Biochemist: One glutamate on a strand of this target meets both an arginine and a tyrosine of the starting nanobody. The target is a DUF4440 domain-containing protein from Trichococcus ilyis.

Its sequence: MILQVYRKYHEYMVEKNTLALSVLLDDAFELVHMTGYAQTKNEWLDQIDAEAMRYYSSAEKDVTVSGRNDTATITGRNLVDARINGYRNTWRLQLEMEFLKRNGIWTIIYATASAY

The starting nanobody: QVQLQESGGGLVQAGGSLRLSCAASERLDSFKAIGWFRQGPGKEREFAAAIRYIGGFTYYADSVKGRFTISRDNDKNTVYLQMNSLKPDDTAVYYCAAVPKGGVLYRGDENNYAYWGQGTQVTVSS

In silico complex, binder last:
């Protein structure tokens, strides 16, 4: 269940499908980048739309799932090819994602990015 | 003005248990997270545990995982640190700290914590 949400997050991010991404993300979602900079949901989606953050591919390398009834965490390691504010690189990206189930629906409420 | 007040520190034998409390002067939903840091004799202050308000997610330093449990009581504006299987190396001043609602919670980085308590001494004897 949440593994599919994790995979759709990467798929929609690469496709620039911010409408579908918005459905996966809680309204209070924040993404903390490797630099420590925190983006709100709307901030991150706007930067994808504007191609200030453009994701070209994301290859899944390792995924660990843990959780209980209504909360879960995924630690995922992907190889991500992206151009961020004009600088293109391939990142060994670790995301630690926190999921919350509300009314039977899983959404991502928080993600922390680091290098692996 | 946010105030955090620790209690529950003291002397305990190795292998024993102790529960610390952190009473906040405001509702817990005014914080992104509340956590505990500790500073042992001659050591740098280090992250121990934190609890995020939304979702109640918990984070632990590797040195305390499986032995310490952070929890909260929203009605009492209080966060707890249950410390089990205590070792002499757990001897430290324990500080409660809070991340403001608009702040960042990242890797237990103490620079993200804007509000700090005065600390409570925990001493674990052999």
């Amino acid at each position: 269940m949440i593994l599919q949400v994790y995979r759709k997050y990467h798929e929609y991010m690469v496709e620039k499908n911010t409408l579908a991404l918005s459905v996966l993300l809680d309204d209070a979602f924040e993404l903390v980048h490797m630099t420590g900079y925190a983006q709100t949901k709307n901030e991150w989606l706007d930067q994808i739309d504007a191609e200030a953050m453009r994701y070209y591919s994301s290859a899944e390398k390792d995924v660990t799932v843990s959780g209980r009834n209504d909360t879960a965490t995924i630690t995922g390691r992907n190889l991500v090819d992206a151009r961020i504010n004009g600088y293109r690189n391939t990142w060994r990206l670790q995301l630690e994602m926190e999921f919350l189930k509300r009314n039977g629906i899983w959404t991502i409420i928080y993600a922390t990015a680091s290098a692996y | 003005q946010v105030q955090l007040q620790e209690s529950g520190g003291g002397l305990v034998q190795a292998g024993g248990s102790l529960r610390l409390s952190c009473a906040a002067s405001e509702r817990l939903d005014s914080f992104k997270a509340i956590g505990w840091f500790r500073q042992g004799p001659g050591k740098e202050r280090e992250f121990a545990a934190a609890i995020r308000y939304i979702g109640g997610f918990t984070y632990y330093a590797d040195s305390v995982k499986g032995r310490f449990t952070i929890s909260r009581d929203n009605d009492k504006n209080t966060v707890y640190l249950q410390m089990n299987s205590l070792k002499p190396d757990d001897t430290a001043v324990y500080y409660c700290a809070a991340v403001p609602k608009g702040g960042v919670l990242y890797r237990g980085d103490e620079n993200n914590y804007a509000y700090w308590g005065q600390g409570t001494q925990v001493t674990v004897s052999s």

Structural biologist: That is target E98, with both chains numbered sequentially. All structures and changes in binding here are computed, not measured.

Biochemist: Does the K32S, G103A mutant bring stronger predicted binding than the starting design?

Structural biologist: No, it weakens. Binder K32 in CDR1 forms a salt bridge with target E30, which G103 in CDR3 only grazes. The mutant has no reliable pose. Serine gives up the charge, but either replacement could be responsible.

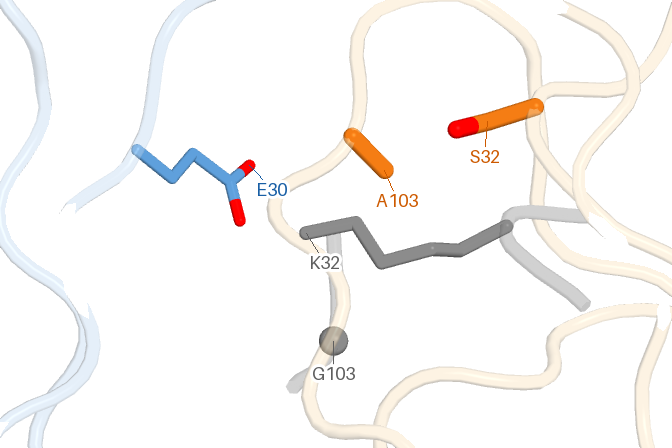
K32S and G103A near target E30, with old side chains gray, new ones orange and target residues blue. The close-ups each come from a single predicted structure, whose polar contacts are dashed; the description keeps to bonds found in a majority of the models.

Biochemist: Does predicted binding get better or worse with R52S and G103L?

Structural biologist: Worse, most likely. Binder R52 in CDR2 pairs with target E98 and lies against Y110, and serine is too short and neutral to copy that. Leucine also adds bulk near target E30, so the unsettled pose has no single clear cause.

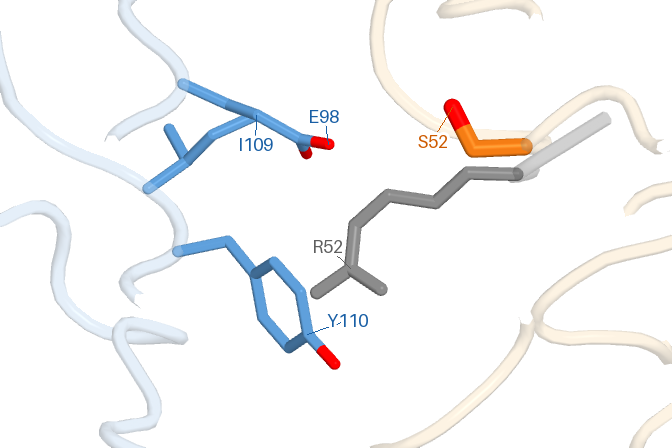
R52S with target E98, I109 and Y110.

Biochemist: Is binding preserved with Y59T and R107P?

Structural biologist: No, it is predicted to fall. Binder Y59 in CDR2 hydrogen-bonds to and rests on target E98, while R107 in CDR3 brushes A113 and S114. Threonine shortens one side chain and proline constrains the other's backbone; together they leave the docking uncertain.

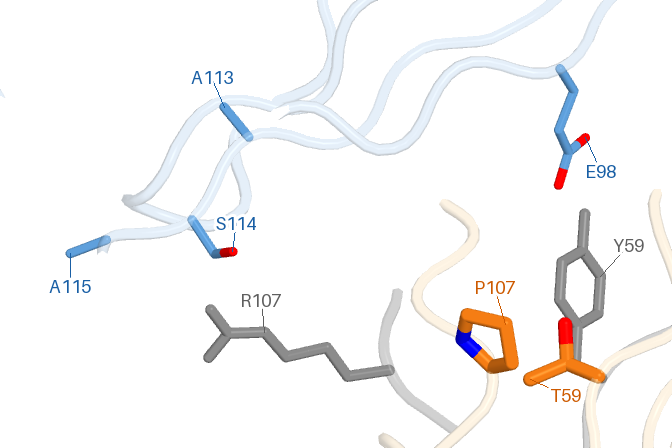
Y59T and R107P overlaid on the earlier pose, with target E98, A113 and S114.

Biochemist: Does Y59D alone strengthen binding?

Structural biologist: No, modelled binding weakens, and no dependable pose emerges. Like threonine, aspartate probably lacks the reach for tyrosine's contacts with target E98, and it brings a like charge.

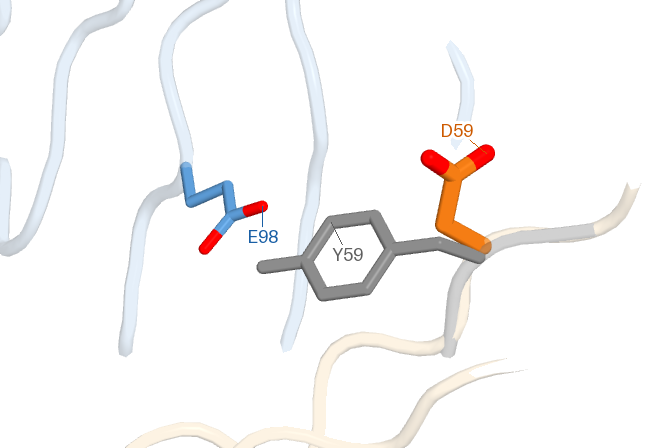
Y59D overlaid on the earlier pose, with target E98.

Biochemist: Is K32D expected to bind better or worse?

Structural biologist: Worse, most likely. The salt-bridge partner of target E30 becomes an acid, and the placement turns doubtful. Both replacements here remove the positive charge, suggesting that it matters.

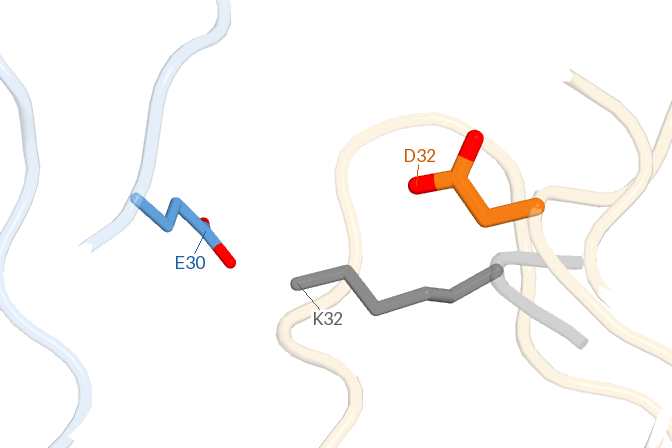
K32D with target E30.

Biochemist: Does binding survive R52Y?

Structural biologist: It is predicted to drop, with no trustworthy pose. Tyrosine might pack against target Y110, but it cannot supply arginine's charge to E98.

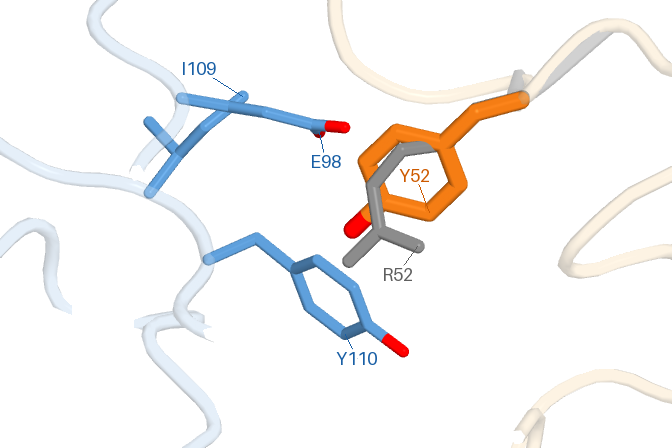
R52Y overlaid on the earlier pose, with target E98, I109 and Y110.

Biochemist: Does V104Y give tighter binding?

Structural biologist: No, computed binding weakens. Binder V104 in CDR3 nestles against target V32 and A38, whereas the mutant finds no clear position. A rigid ring may fit that spot poorly.

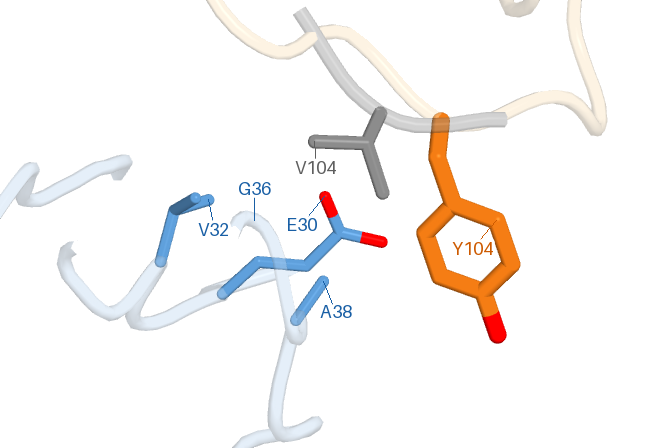
V104Y with target E30, V32, G36 and A38.

Biochemist: Which way does the prediction move with F57Y?

Structural biologist: Toward worse binding. Binder F57 in CDR2 lies across target T71, E98 and I109. Adding just a hydroxyl leaves the pose unresolved, perhaps because a polar tip is awkward to bury there.

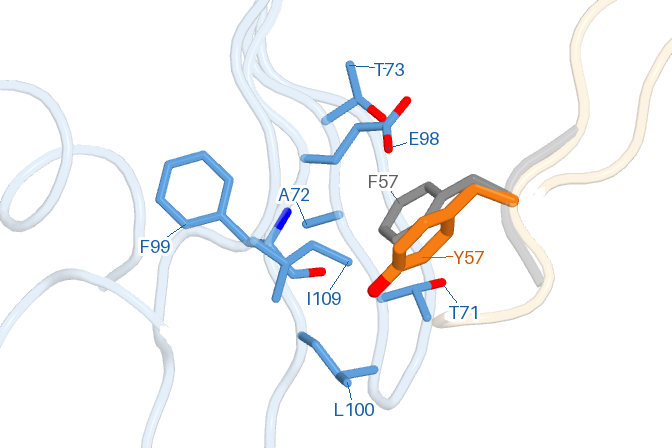
F57Y overlaid on the earlier pose, with target T71, E98 and I109.

Biochemist: Is binding maintained with R107Y?

Structural biologist: No, it is predicted to decline, and the docking becomes unreliable. Binder R107 only skims target A113 and S114, so its contacts don't explain this.

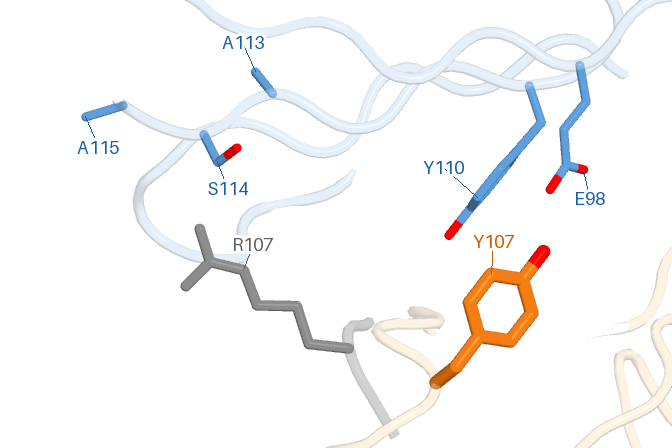
R107Y overlaid on the earlier pose, with target E98, Y110, A113 and S114.

Biochemist: Do R52E and V104L together strengthen binding?

Structural biologist: No, modelled binding weakens, without a credible pose. Glutamate puts an acid where arginine paired with target E98, and leucine enlarges the side chain against V32 and A38. Repulsion is plausible, but the effects aren't separated.

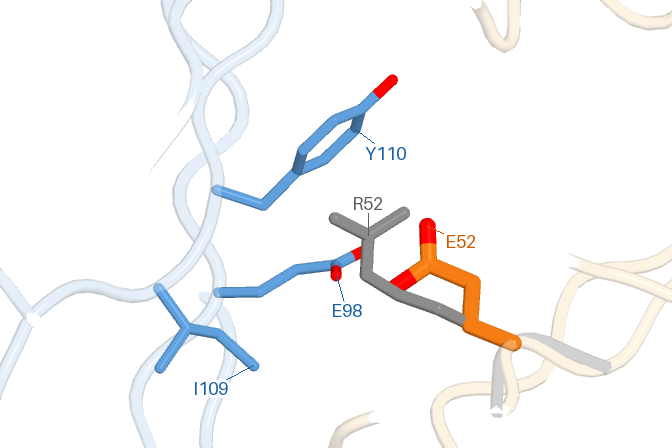
R52E overlaid on the earlier pose, with target E98, I109 and Y110.

Biochemist: Is predicted binding better or worse with G103N and Y106N?

Structural biologist: Better, most likely. Binder N103 still only grazes target E30. Binder Y106 lay against target V32, G36 and T112; N106 instead hydrogen-bonds to the G36 backbone.

Elsewhere in CDR3, V104 trades target V32 for E30, L105 adds a backbone hydrogen bond with E30 to its existing one with Y110, and R107 gains a salt bridge to E98. The loop seems to reseat, though neither replacement can take sole credit. Both enter the working design.

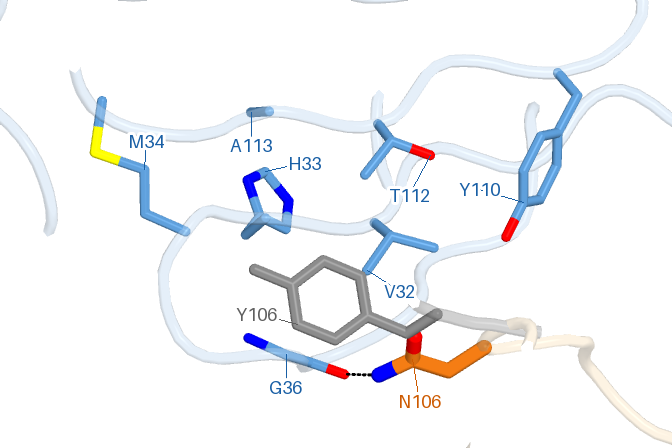
Y106N with target V32, G36 and T112.

Biochemist: Is the working design's binding preserved with V104R?

Structural biologist: Preserved and improved, in the prediction. Valine touched target E30 and A38. Arginine packs against and hydrogen-bonds to Y37, hydrogen-bonds to the A38 backbone, and reaches helical E43 for a salt bridge. Its flexible length and charged tip apparently offer what tyrosine and leucine cannot, although those were tried in the earlier loop. R104 is kept.

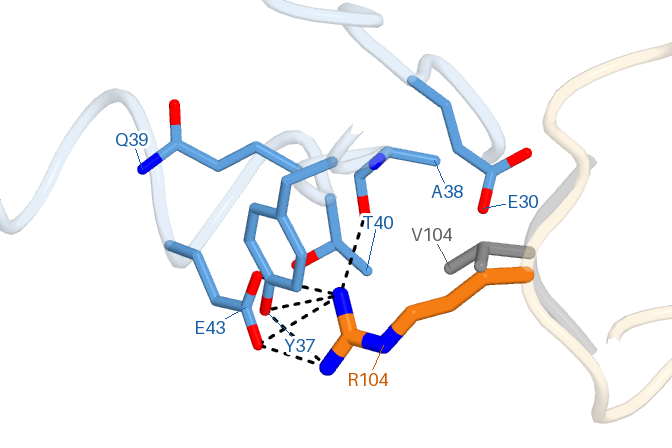
V104R with target E30, Y37, A38 and E43.

Biochemist: Does N106K bind more strongly than that working design?

Structural biologist: No, predicted binding weakens. Binder N106 now touches target V32 as well as bonding to the G36 backbone. Lysine keeps both contacts and also packs on G36, but binder R104 loses its hydrogen bond and packing with target Y37. A longer side chain may disturb its neighbor, so N106 stays.

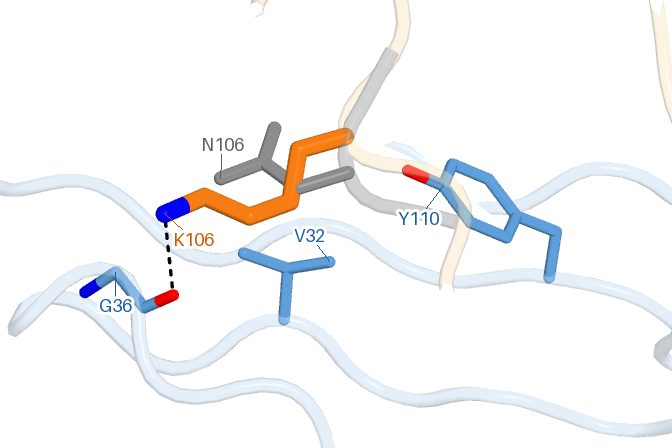
N106K with target V32, G36 and Y110.

Biochemist: Does I54L make expected binding better or worse?

Structural biologist: Better, most likely. Binder I54 in CDR2 hardly reaches target L100, R102 and I109, while leucine settles against L100 and I109. Branching farther from the backbone probably suits this hydrophobic patch. L54 joins the working design.

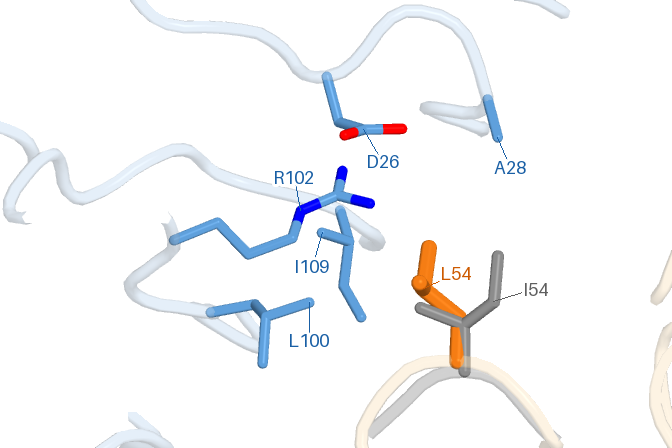
I54L with target L100, R102 and I109.

Biochemist: Is binding preserved with R52E and R104V?

Structural biologist: No, it is predicted to fall sharply, with no convincing pose. Binder R52 engaged target E98 and Y110, and R104 engaged Y37, A38 and E43. Both salt-bridging arginines go at once, so the loss can't be divided between them.

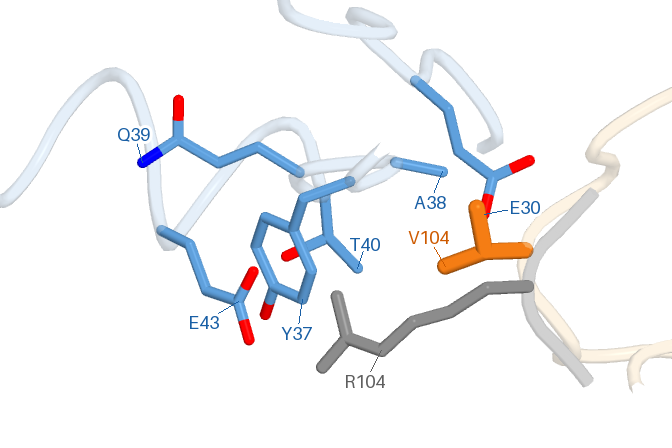
R104V overlaid on the earlier pose, with target Y37, A38 and E43.

Biochemist: Do R52Q and F57P bring stronger binding?

Structural biologist: No, computed binding is far weaker, and the placement is uncertain. Glutamine lacks the charge for target E98, while proline removes the aromatic ring covering T71, E98 and I109 and may distort CDR2. Either could contribute.

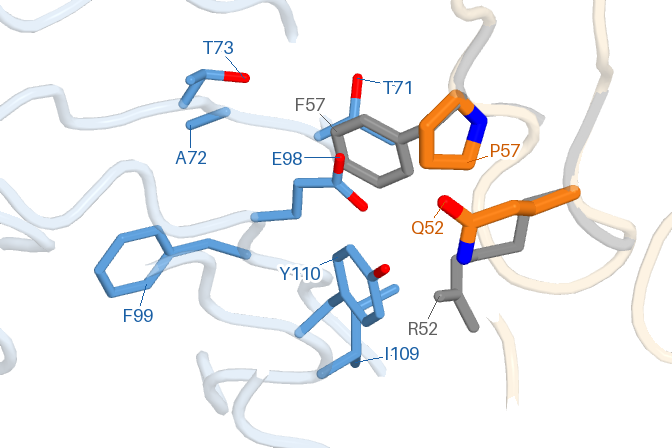
R52Q and F57P overlaid on the earlier pose, with target T71, E98, I109 and Y110.

Biochemist: Is I34V predicted to bind better or worse?

Structural biologist: Most likely neither. This CDR1 position makes no lasting target contact with either side chain, which fits the lack of change. The working design keeps I34.

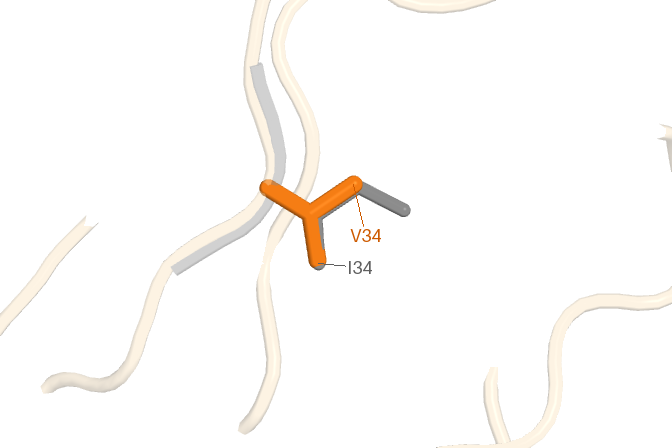
I34V, with no target residue close enough to draw.

Biochemist: Which design is best overall?

Structural biologist: The one carrying I54L, G103N, V104R and Y106N. It is predicted to bind far better than the start, with a confidently modelled interface.

Its sequence: QVQLQESGGGLVQAGGSLRLSCAASERLDSFKAIGWFRQGPGKEREFAAAIRYLGGFTYYADSVKGRFTISRDNDKNTVYLQMNSLKPDDTAVYYCAAVPKGNRLNRGDENNYAYWGQGTQVTVSS

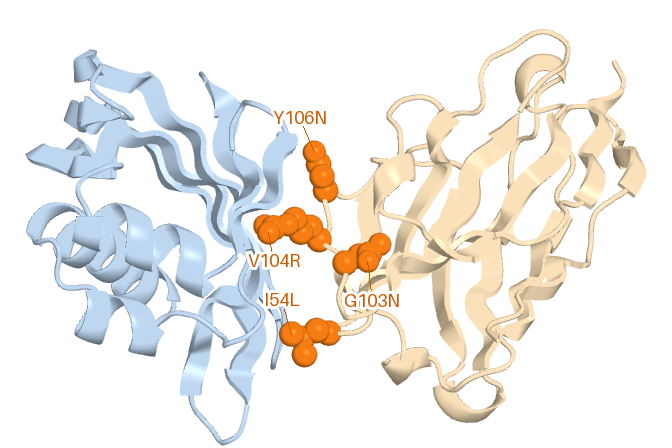
The final complex, with the target pale blue, the binder pale orange and side chains that differ from the start as orange spheres.

Biochemist: What does this target want from a binder?

Structural biologist: The predictions favor positive side chains facing its glutamates: binder K32 at E30, R52 at E98, R104 at E43, and R107, which ends up bridging both E96 and E98. Binder R52 and R107 also lie against target Y110, and Y59 supplies a long hydrogen-bond donor to E98.

They favor nonpolar packing from binder L54 on target L100 and I109, and from F57 on T71, E98 and I109. In CDR3, they favor the N103 and N106 pair, with compact N106 bonding to the target G36 backbone and the L105 backbone bonding to target E30 and Y110.

They disfavor acids at binder positions 32, 52 and 59, losing the charge at 52, and tyrosine at 57, 104 or 107. Nor does extra positive charge help everywhere: lysine at 106 keeps the local contacts but is predicted to cost R104 its hold on target Y37.